# Substitutions in a nanobody against the arginine repressor

The target, an arginine repressor from Gammaproteobacteria: MDNRDVVSGHRKLALLQLLQQDPDYSINDTLLQQLLAAQGHGVSIAVVRADMAWLEQLSLLSISYLPGCYVAVLRSEGLDVASGISVVPGIARPRPV

The starting binder, a nanobody (VHH): EVQLVESGGGLVQPGGSLRLSCAASGFIIWDYKMSWVRQAPGKGLEWIGRIGFTGKAKYNPSLKSLVTISRDNSKNTLYLQMNSLRAEDTATYYCARLGTTGLGRFAAMDIWGQGTTVTVSS

Each chain is numbered sequentially, without an antibody numbering scheme. The site on the target includes an acidic loop (Asp22, Pro23, Asp24), a strand from Ser26 to Asn28, neighboring helices, and strand and loop residues between Ser64 and Val73.

At the start, the binder's Lys33, Arg50 and Lys58 form salt bridges with the acidic loop. Its Trp30 lies against target Leu66 and Pro67, and its Phe53 rests on the surface around target Ile27. All structures and binding outcomes here are computer predictions, not measurements. Each trial alters the best design so far, called the incumbent.

## 1. Trp30Ser and Arg105Tyr

How does the binder fare with Trp30Ser in CDR1 and Arg105Tyr in CDR3?

It ranks worse. Trp30 packs against target Leu66 and Pro67 and hydrogen-bonds to the Pro67 backbone, whereas Arg105 has no steady contact. The variant cannot be placed reliably on the target. Losing the large ring is a plausible cause, but the two substitutions cannot be judged separately.

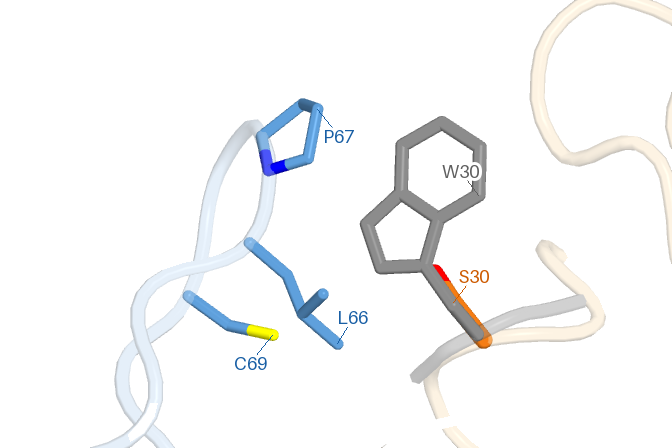
Trp30Ser near target Leu66, Pro67 and Cys69, with the old side chain gray, the new one orange and target residues blue. Dashes in these pictures mark polar contacts in a single prediction; the description keeps to bonds found in a majority of the models.

## 2. Leu98Ala

What does Leu98Ala do in CDR3?

It is predicted to be harmful. Leu98 makes no lasting contact with the target, and the variant's pose is uncertain, so contacts do not explain the result. The leucine may help support its own loop.

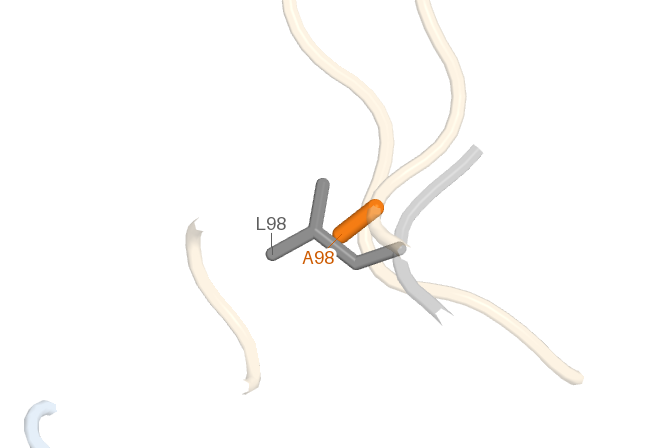
Leu98Ala, with no target residue close enough to draw.

## 3. Lys56Arg

What follows from Lys56Arg in CDR2?

The substitution is computed to be unfavorable, and the start remains the incumbent. Lys56 has no consistent target partner, and the arginine variant yields no dependable complex. The cause is unclear, but preserving charge evidently need not preserve the ranking.

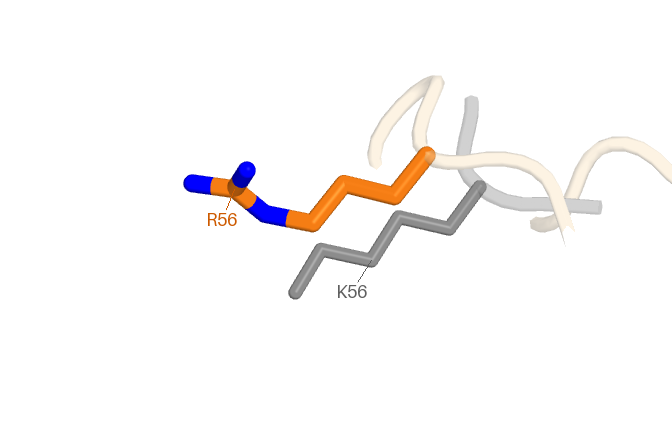
Lys56Arg, with no target residue within drawing distance.

## 4. Asp31His

How does Asp31His in CDR1 compare with the incumbent?

It ranks better and is carried forward. Like the aspartate, His31 hydrogen-bonds through its backbone to target Asn28. It also bonds to the backbone of target Pro67 and lies against Gly68 and Cys69, while binder Thr101 gains contact with target Asp22. A ring offering both a flat face and hydrogen-bonding nitrogens probably suits this turn better than a short carboxylate.

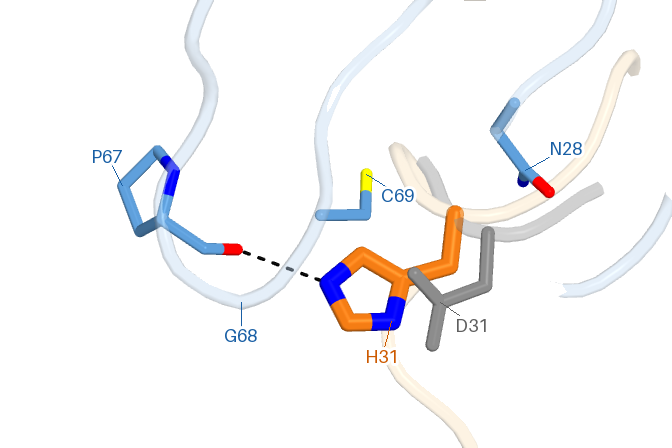
Asp31His beside target Asn28, Pro67, Gly68 and Cys69.

## 5. Trp30Leu and Ala108Tyr

What happens when Trp30Leu in CDR1 accompanies Ala108Tyr in CDR3?

The design ranks far worse. It gives up the tryptophan that meets target Leu66 and Pro67, and it adds bulk where Ala108 has no steady contact. With no trustworthy pose to inspect, either substitution or both could be responsible.

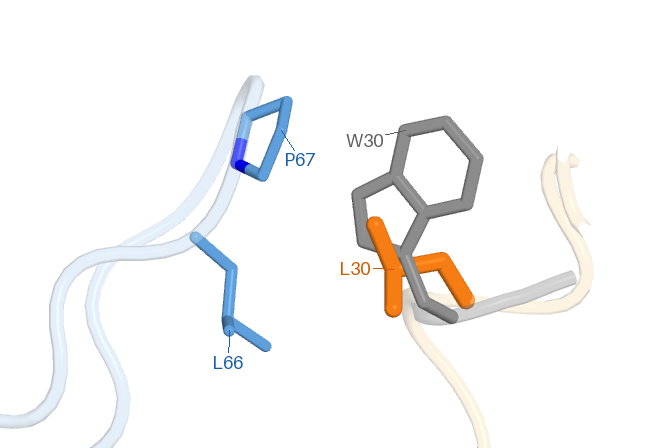
Trp30Leu beside target Leu66 and Pro67.

## 6. Ala107Tyr

What is the effect of Ala107Tyr in CDR3?

It is predicted to be helpful and joins the incumbent. Alanine has no regular partner, but tyrosine hydrogen-bonds to target Asp22 and packs against Pro23 and Leu31. Its ring and polar tip seem well matched to a spot where nonpolar surface adjoins an acid.

Binder Phe53 and Thr100 also pick up contact with target Leu31. In exchange, binder His31 loses its Pro67 bond and Gly68 contact, and Lys33 loses a bond to the backbone of target Ser26.

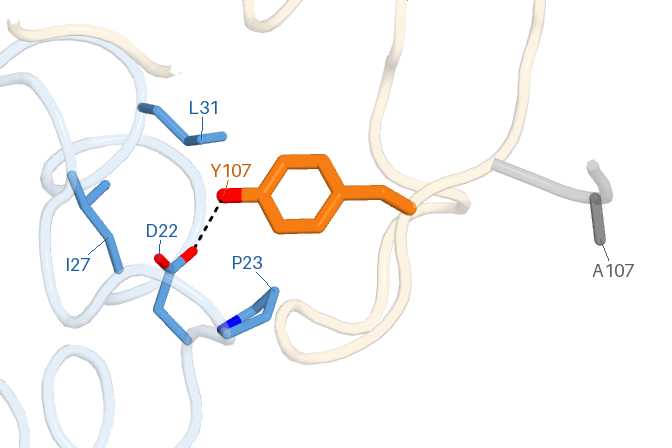
Ala107Tyr near target Asp22, Pro23, Ile27 and Leu31, with the old binder laid onto the new pose.

## 7. Phe53Trp

Where does Phe53Trp in CDR2 rank?

It ranks far worse than the incumbent. Both rings touch target Ser26, Ile27, Asn28, Leu31 and Val71. Elsewhere, binder His31 regains its bond to target Pro67, and Lys33 stops packing against target Asp24. These small shifts do not explain so large a drop, though the bigger ring may fit the same surface with more strain.

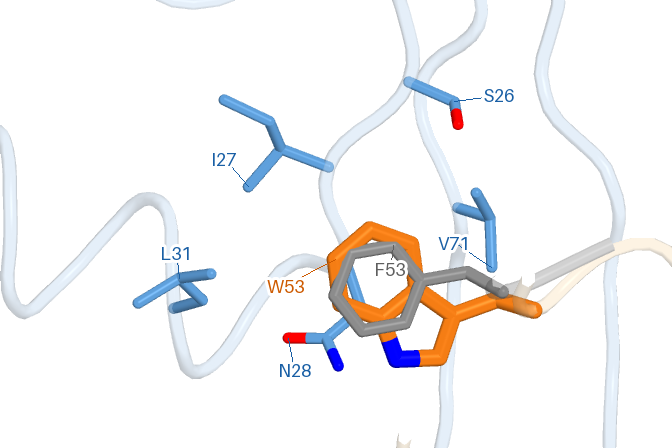
Phe53Trp among target Ser26, Ile27, Asn28, Leu31 and Val71.

## 8. His31Val and Arg50Trp

What comes of combining His31Val in CDR1 with Arg50Trp in CDR2?

The pair is computed to be strongly unfavorable. In the incumbent, His31 contacts target Asn28 and Cys69, and Arg50 forms a salt bridge with target Asp24. The variant's placement is unresolved. Tryptophan cannot replace the arginine's charge, which may matter, but valine could share the blame.

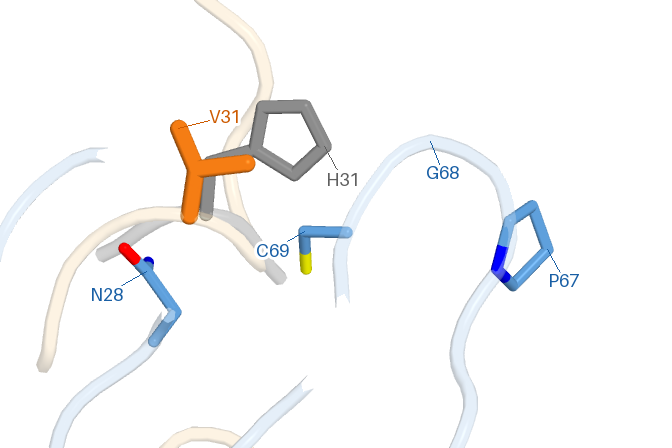
His31Val near target Asn28, Pro67, Gly68 and Cys69.

## 9. Lys58Tyr

How does the design respond to Lys58Tyr in CDR2?

It ranks worse. Lys58 forms a salt bridge with target Asp24 and a hydrogen bond to the Pro23 backbone, whereas tyrosine only rests against Asp24. Binder His31 recovers its bond to target Pro67, but that apparently does not make up for removing a positive charge from beside the acidic loop.

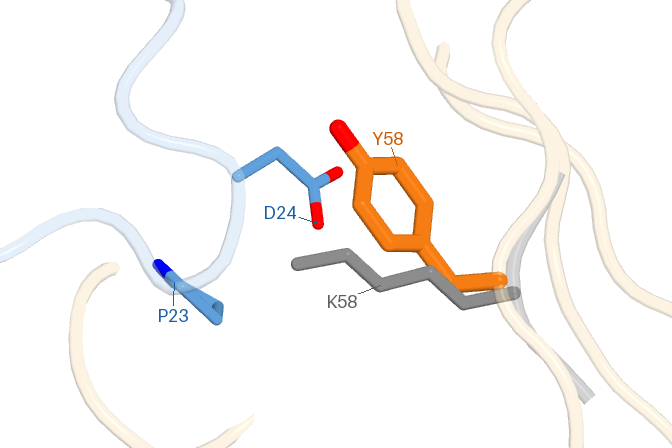
Lys58Tyr beside target Pro23 and Asp24.

## 10. His31Thr and Gly102Phe

What do His31Thr in CDR1 and Gly102Phe in CDR3 do together?

They are predicted to be harmful. Thr31 keeps the backbone bond to target Asn28 but lacks histidine's contact with Cys69. Phe102 reaches target Gln21, whereas glycine only grazes Ala38.

Binder Arg50 gains packing against target Pro23 as Tyr107 loses it, and Lys33 no longer packs against target Asp24. The cost could come from losing the histidine ring, the glycine's flexibility, or both.

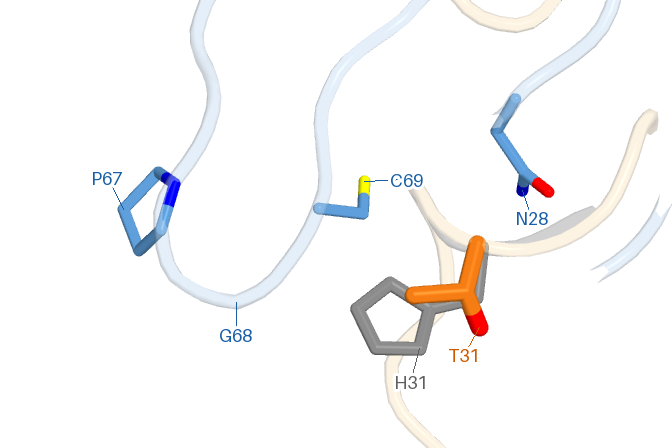
His31Thr near target Asn28, Pro67, Gly68 and Cys69.

## 11. Arg50Thr

What is the result of Arg50Thr in CDR2?

It is computed to be unfavorable. The salt bridge to target Asp24 disappears, and threonine finds no stable contact. Binder Lys33 and Tyr107 also lose packing against target Asp24 and Pro23, respectively. Because this substitution comes alone, it gives clearer evidence than trial 8 that a long, positive side chain suits this position.

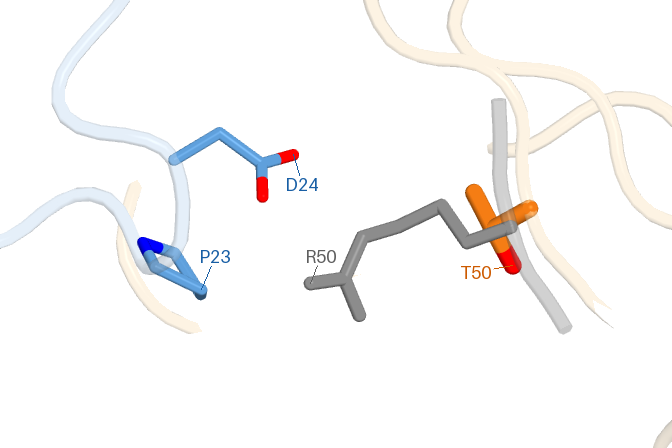
Arg50Thr near target Pro23 and Asp24.

## 12. Lys33Thr

How does Lys33Thr in CDR1 fare?

It is predicted to be very harmful. Lys33 forms salt bridges with target Asp22 and Asp24, and no convincing pose emerges without it. Threonine is short and neutral, so it probably leaves these neighboring carboxylates without a shared countercharge.

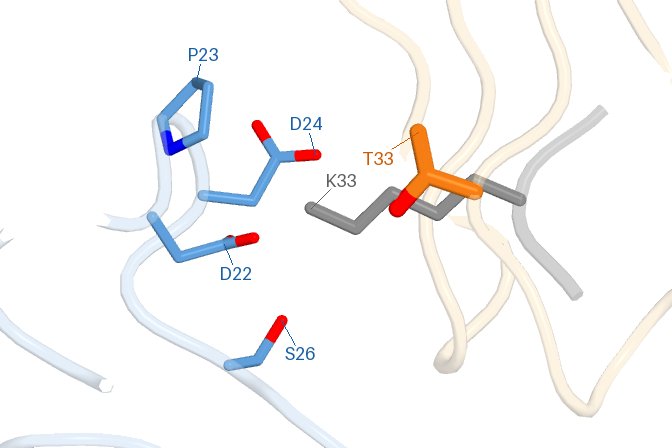
Lys33Thr near target Asp22, Pro23, Asp24 and Ser26.

## 13. Thr100Val

What does Thr100Val do in CDR3?

The substitution is predicted to be harmless, ranking about the same, and the incumbent stays. Both residues lie against target Leu31. Valine has nearly the same shape with a methyl in place of the hydroxyl, so that hydroxyl seems to matter little.

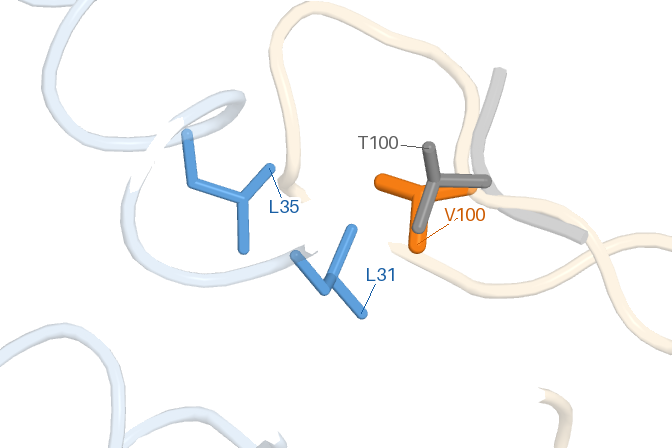
Thr100Val near target Leu31 and Leu35.

## 14. Thr100Phe

How does Thr100Phe compare at the same position?

The ranking is essentially unchanged, and threonine is retained. Phenylalanine keeps the contact with target Leu31 and extends along the helix to Leu35. The position appears tolerant, and touching more of the target does not by itself improve predicted binding.

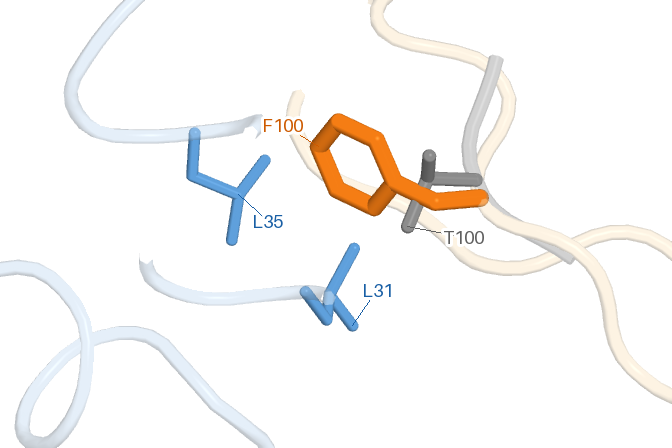
Thr100Phe near target Leu31 and Leu35.

## 15. Gly52Ile

What happens with Gly52Ile in CDR2?

The variant ranks worse. Glycine only brushes target Asp24, while isoleucine packs against it. Binder His31 regains its contacts with target Pro67 and Gly68. Binder Lys33 trades packing against target Asp24 for a bond to the Ser26 backbone, and Phe53 loses contact with that serine. A branched, nonpolar group may crowd the charged partners around the aspartate.

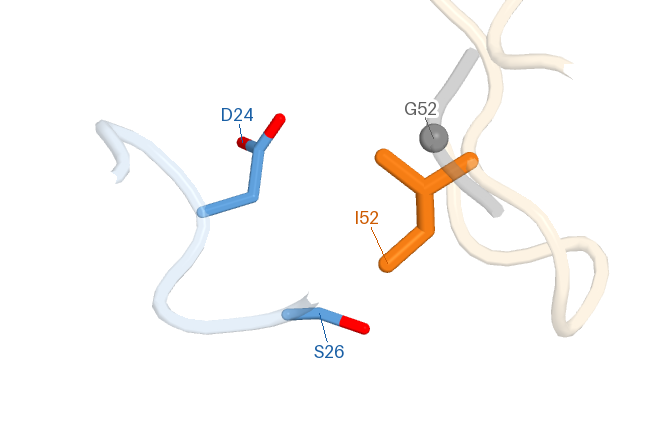
Gly52Ile beside target Asp24 and Ser26.

## 16. Trp30Ile and Arg105Leu

How does the binder fare with Trp30Ile in CDR1 and Arg105Leu in CDR3?

The pair is computed to be favorable, and both enter the incumbent. Ile30 still touches target Pro67 but gives up the backbone bond and the Leu66 contact. Arg105 by now touches only target Gln21, whereas Leu105 nestles among Leu18, Gln21, Asp22, Ile27 and Leu35. Binder Lys33 and Thr100 lose packing against target Asp24 and Leu31, respectively.

Leucine's fit to a partly nonpolar patch is a plausible explanation, but neither substitution is tested alone, so the credit remains shared.

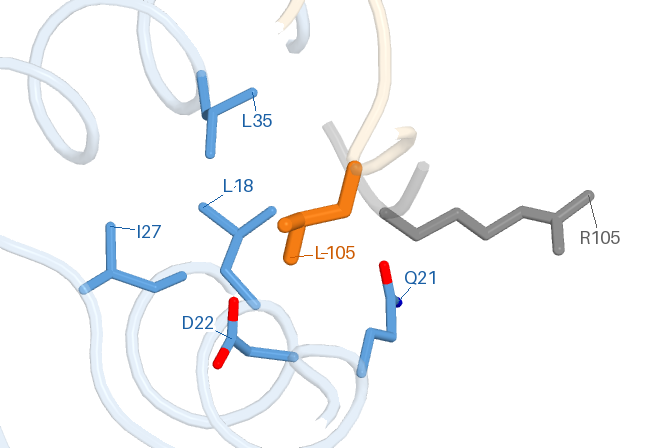
Arg105Leu among target Leu18, Gln21, Asp22, Ile27 and Leu35.

## 17. Tyr107Phe

What follows from Tyr107Phe in CDR3?

This design ranks far worse. Tyrosine hydrogen-bonds to target Asp22 and lies against Pro23 and Leu31, but phenylalanine holds no steady contact at all. The two differ only by a hydroxyl, which suggests that the hydrogen bond keeps the ring where it can pack.

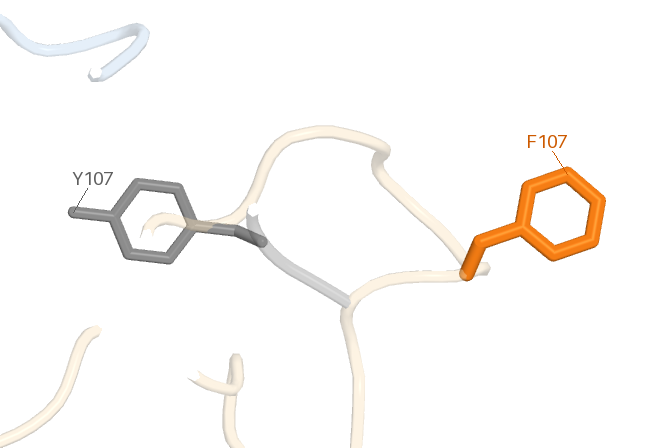
Tyr107Phe, with the old binder laid onto the new pose and no target residue near enough to draw.

## 18. Gly104Ala

What is the effect of Gly104Ala in CDR3?

It is predicted to be helpful and is kept. Alanine, like glycine, only skims target Leu35, and binder Leu105 loses contact with target Leu18, so the contacts do not account for the gain. Alanine permits fewer backbone conformations and may steady the loop.

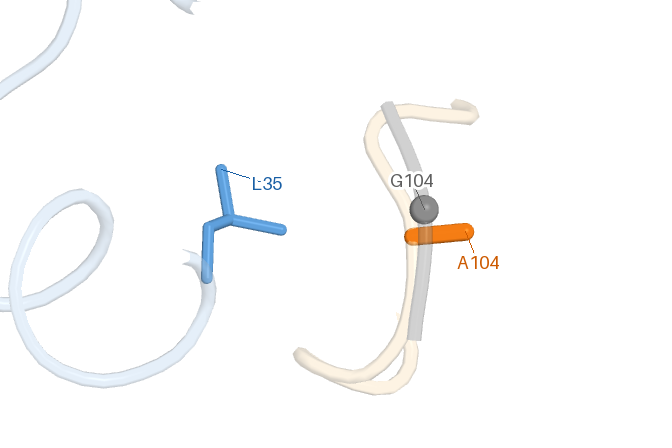
Gly104Ala near target Leu35.

## What the target favors

The best design overall: EVQLVESGGGLVQPGGSLRLSCAASGFIIIHYKMSWVRQAPGKGLEWIGRIGFTGKAKYNPSLKSLVTISRDNSKNTLYLQMNSLRAEDTATYYCARLGTTGLALFYAMDIWGQGTTVTVSS

It carries Trp30Ile, Asp31His, Gly104Ala, Arg105Leu and Ala107Tyr. It ranks far better than the start, and its interface is predicted with confidence.

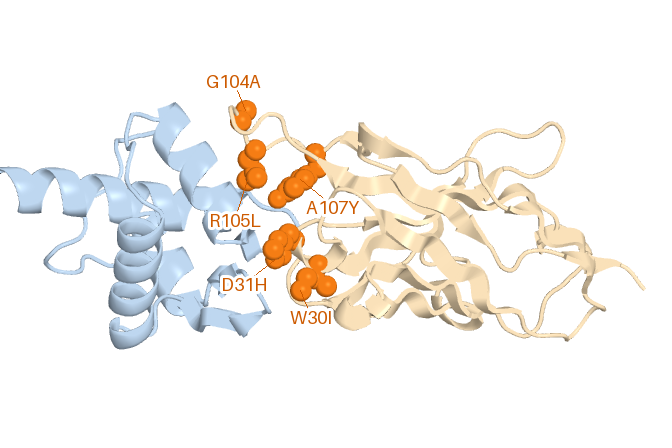
The final complex, with the target pale blue, the binder pale orange and side chains that differ from the start as orange spheres.

The predictions favor long, positive side chains at binder positions 33, 50 and 58. All pair with target Asp24, and Lys33 also reaches Asp22. They favor tyrosine at 107, bonding to target Asp22 while resting on Leu31, and phenylalanine at 53, against target Ile27, Asn28, Leu31 and Val71. Histidine at binder position 31 suits the target's turn from Pro67 to Cys69.

Leucine at binder position 105, reaching target Ile27 and Leu35, is favored together with isoleucine at 30. Alanine is preferred to glycine at 104, while position 100 accepts threonine, valine or phenylalanine about equally.

The predictions argue against removing the positive charges facing the acidic loop, dropping the Tyr107 hydroxyl, or enlarging Phe53 to tryptophan or Gly52 to isoleucine. They also disfavor Leu98Ala and Lys56Arg, so a binder residue without steady target contacts is not necessarily free to change.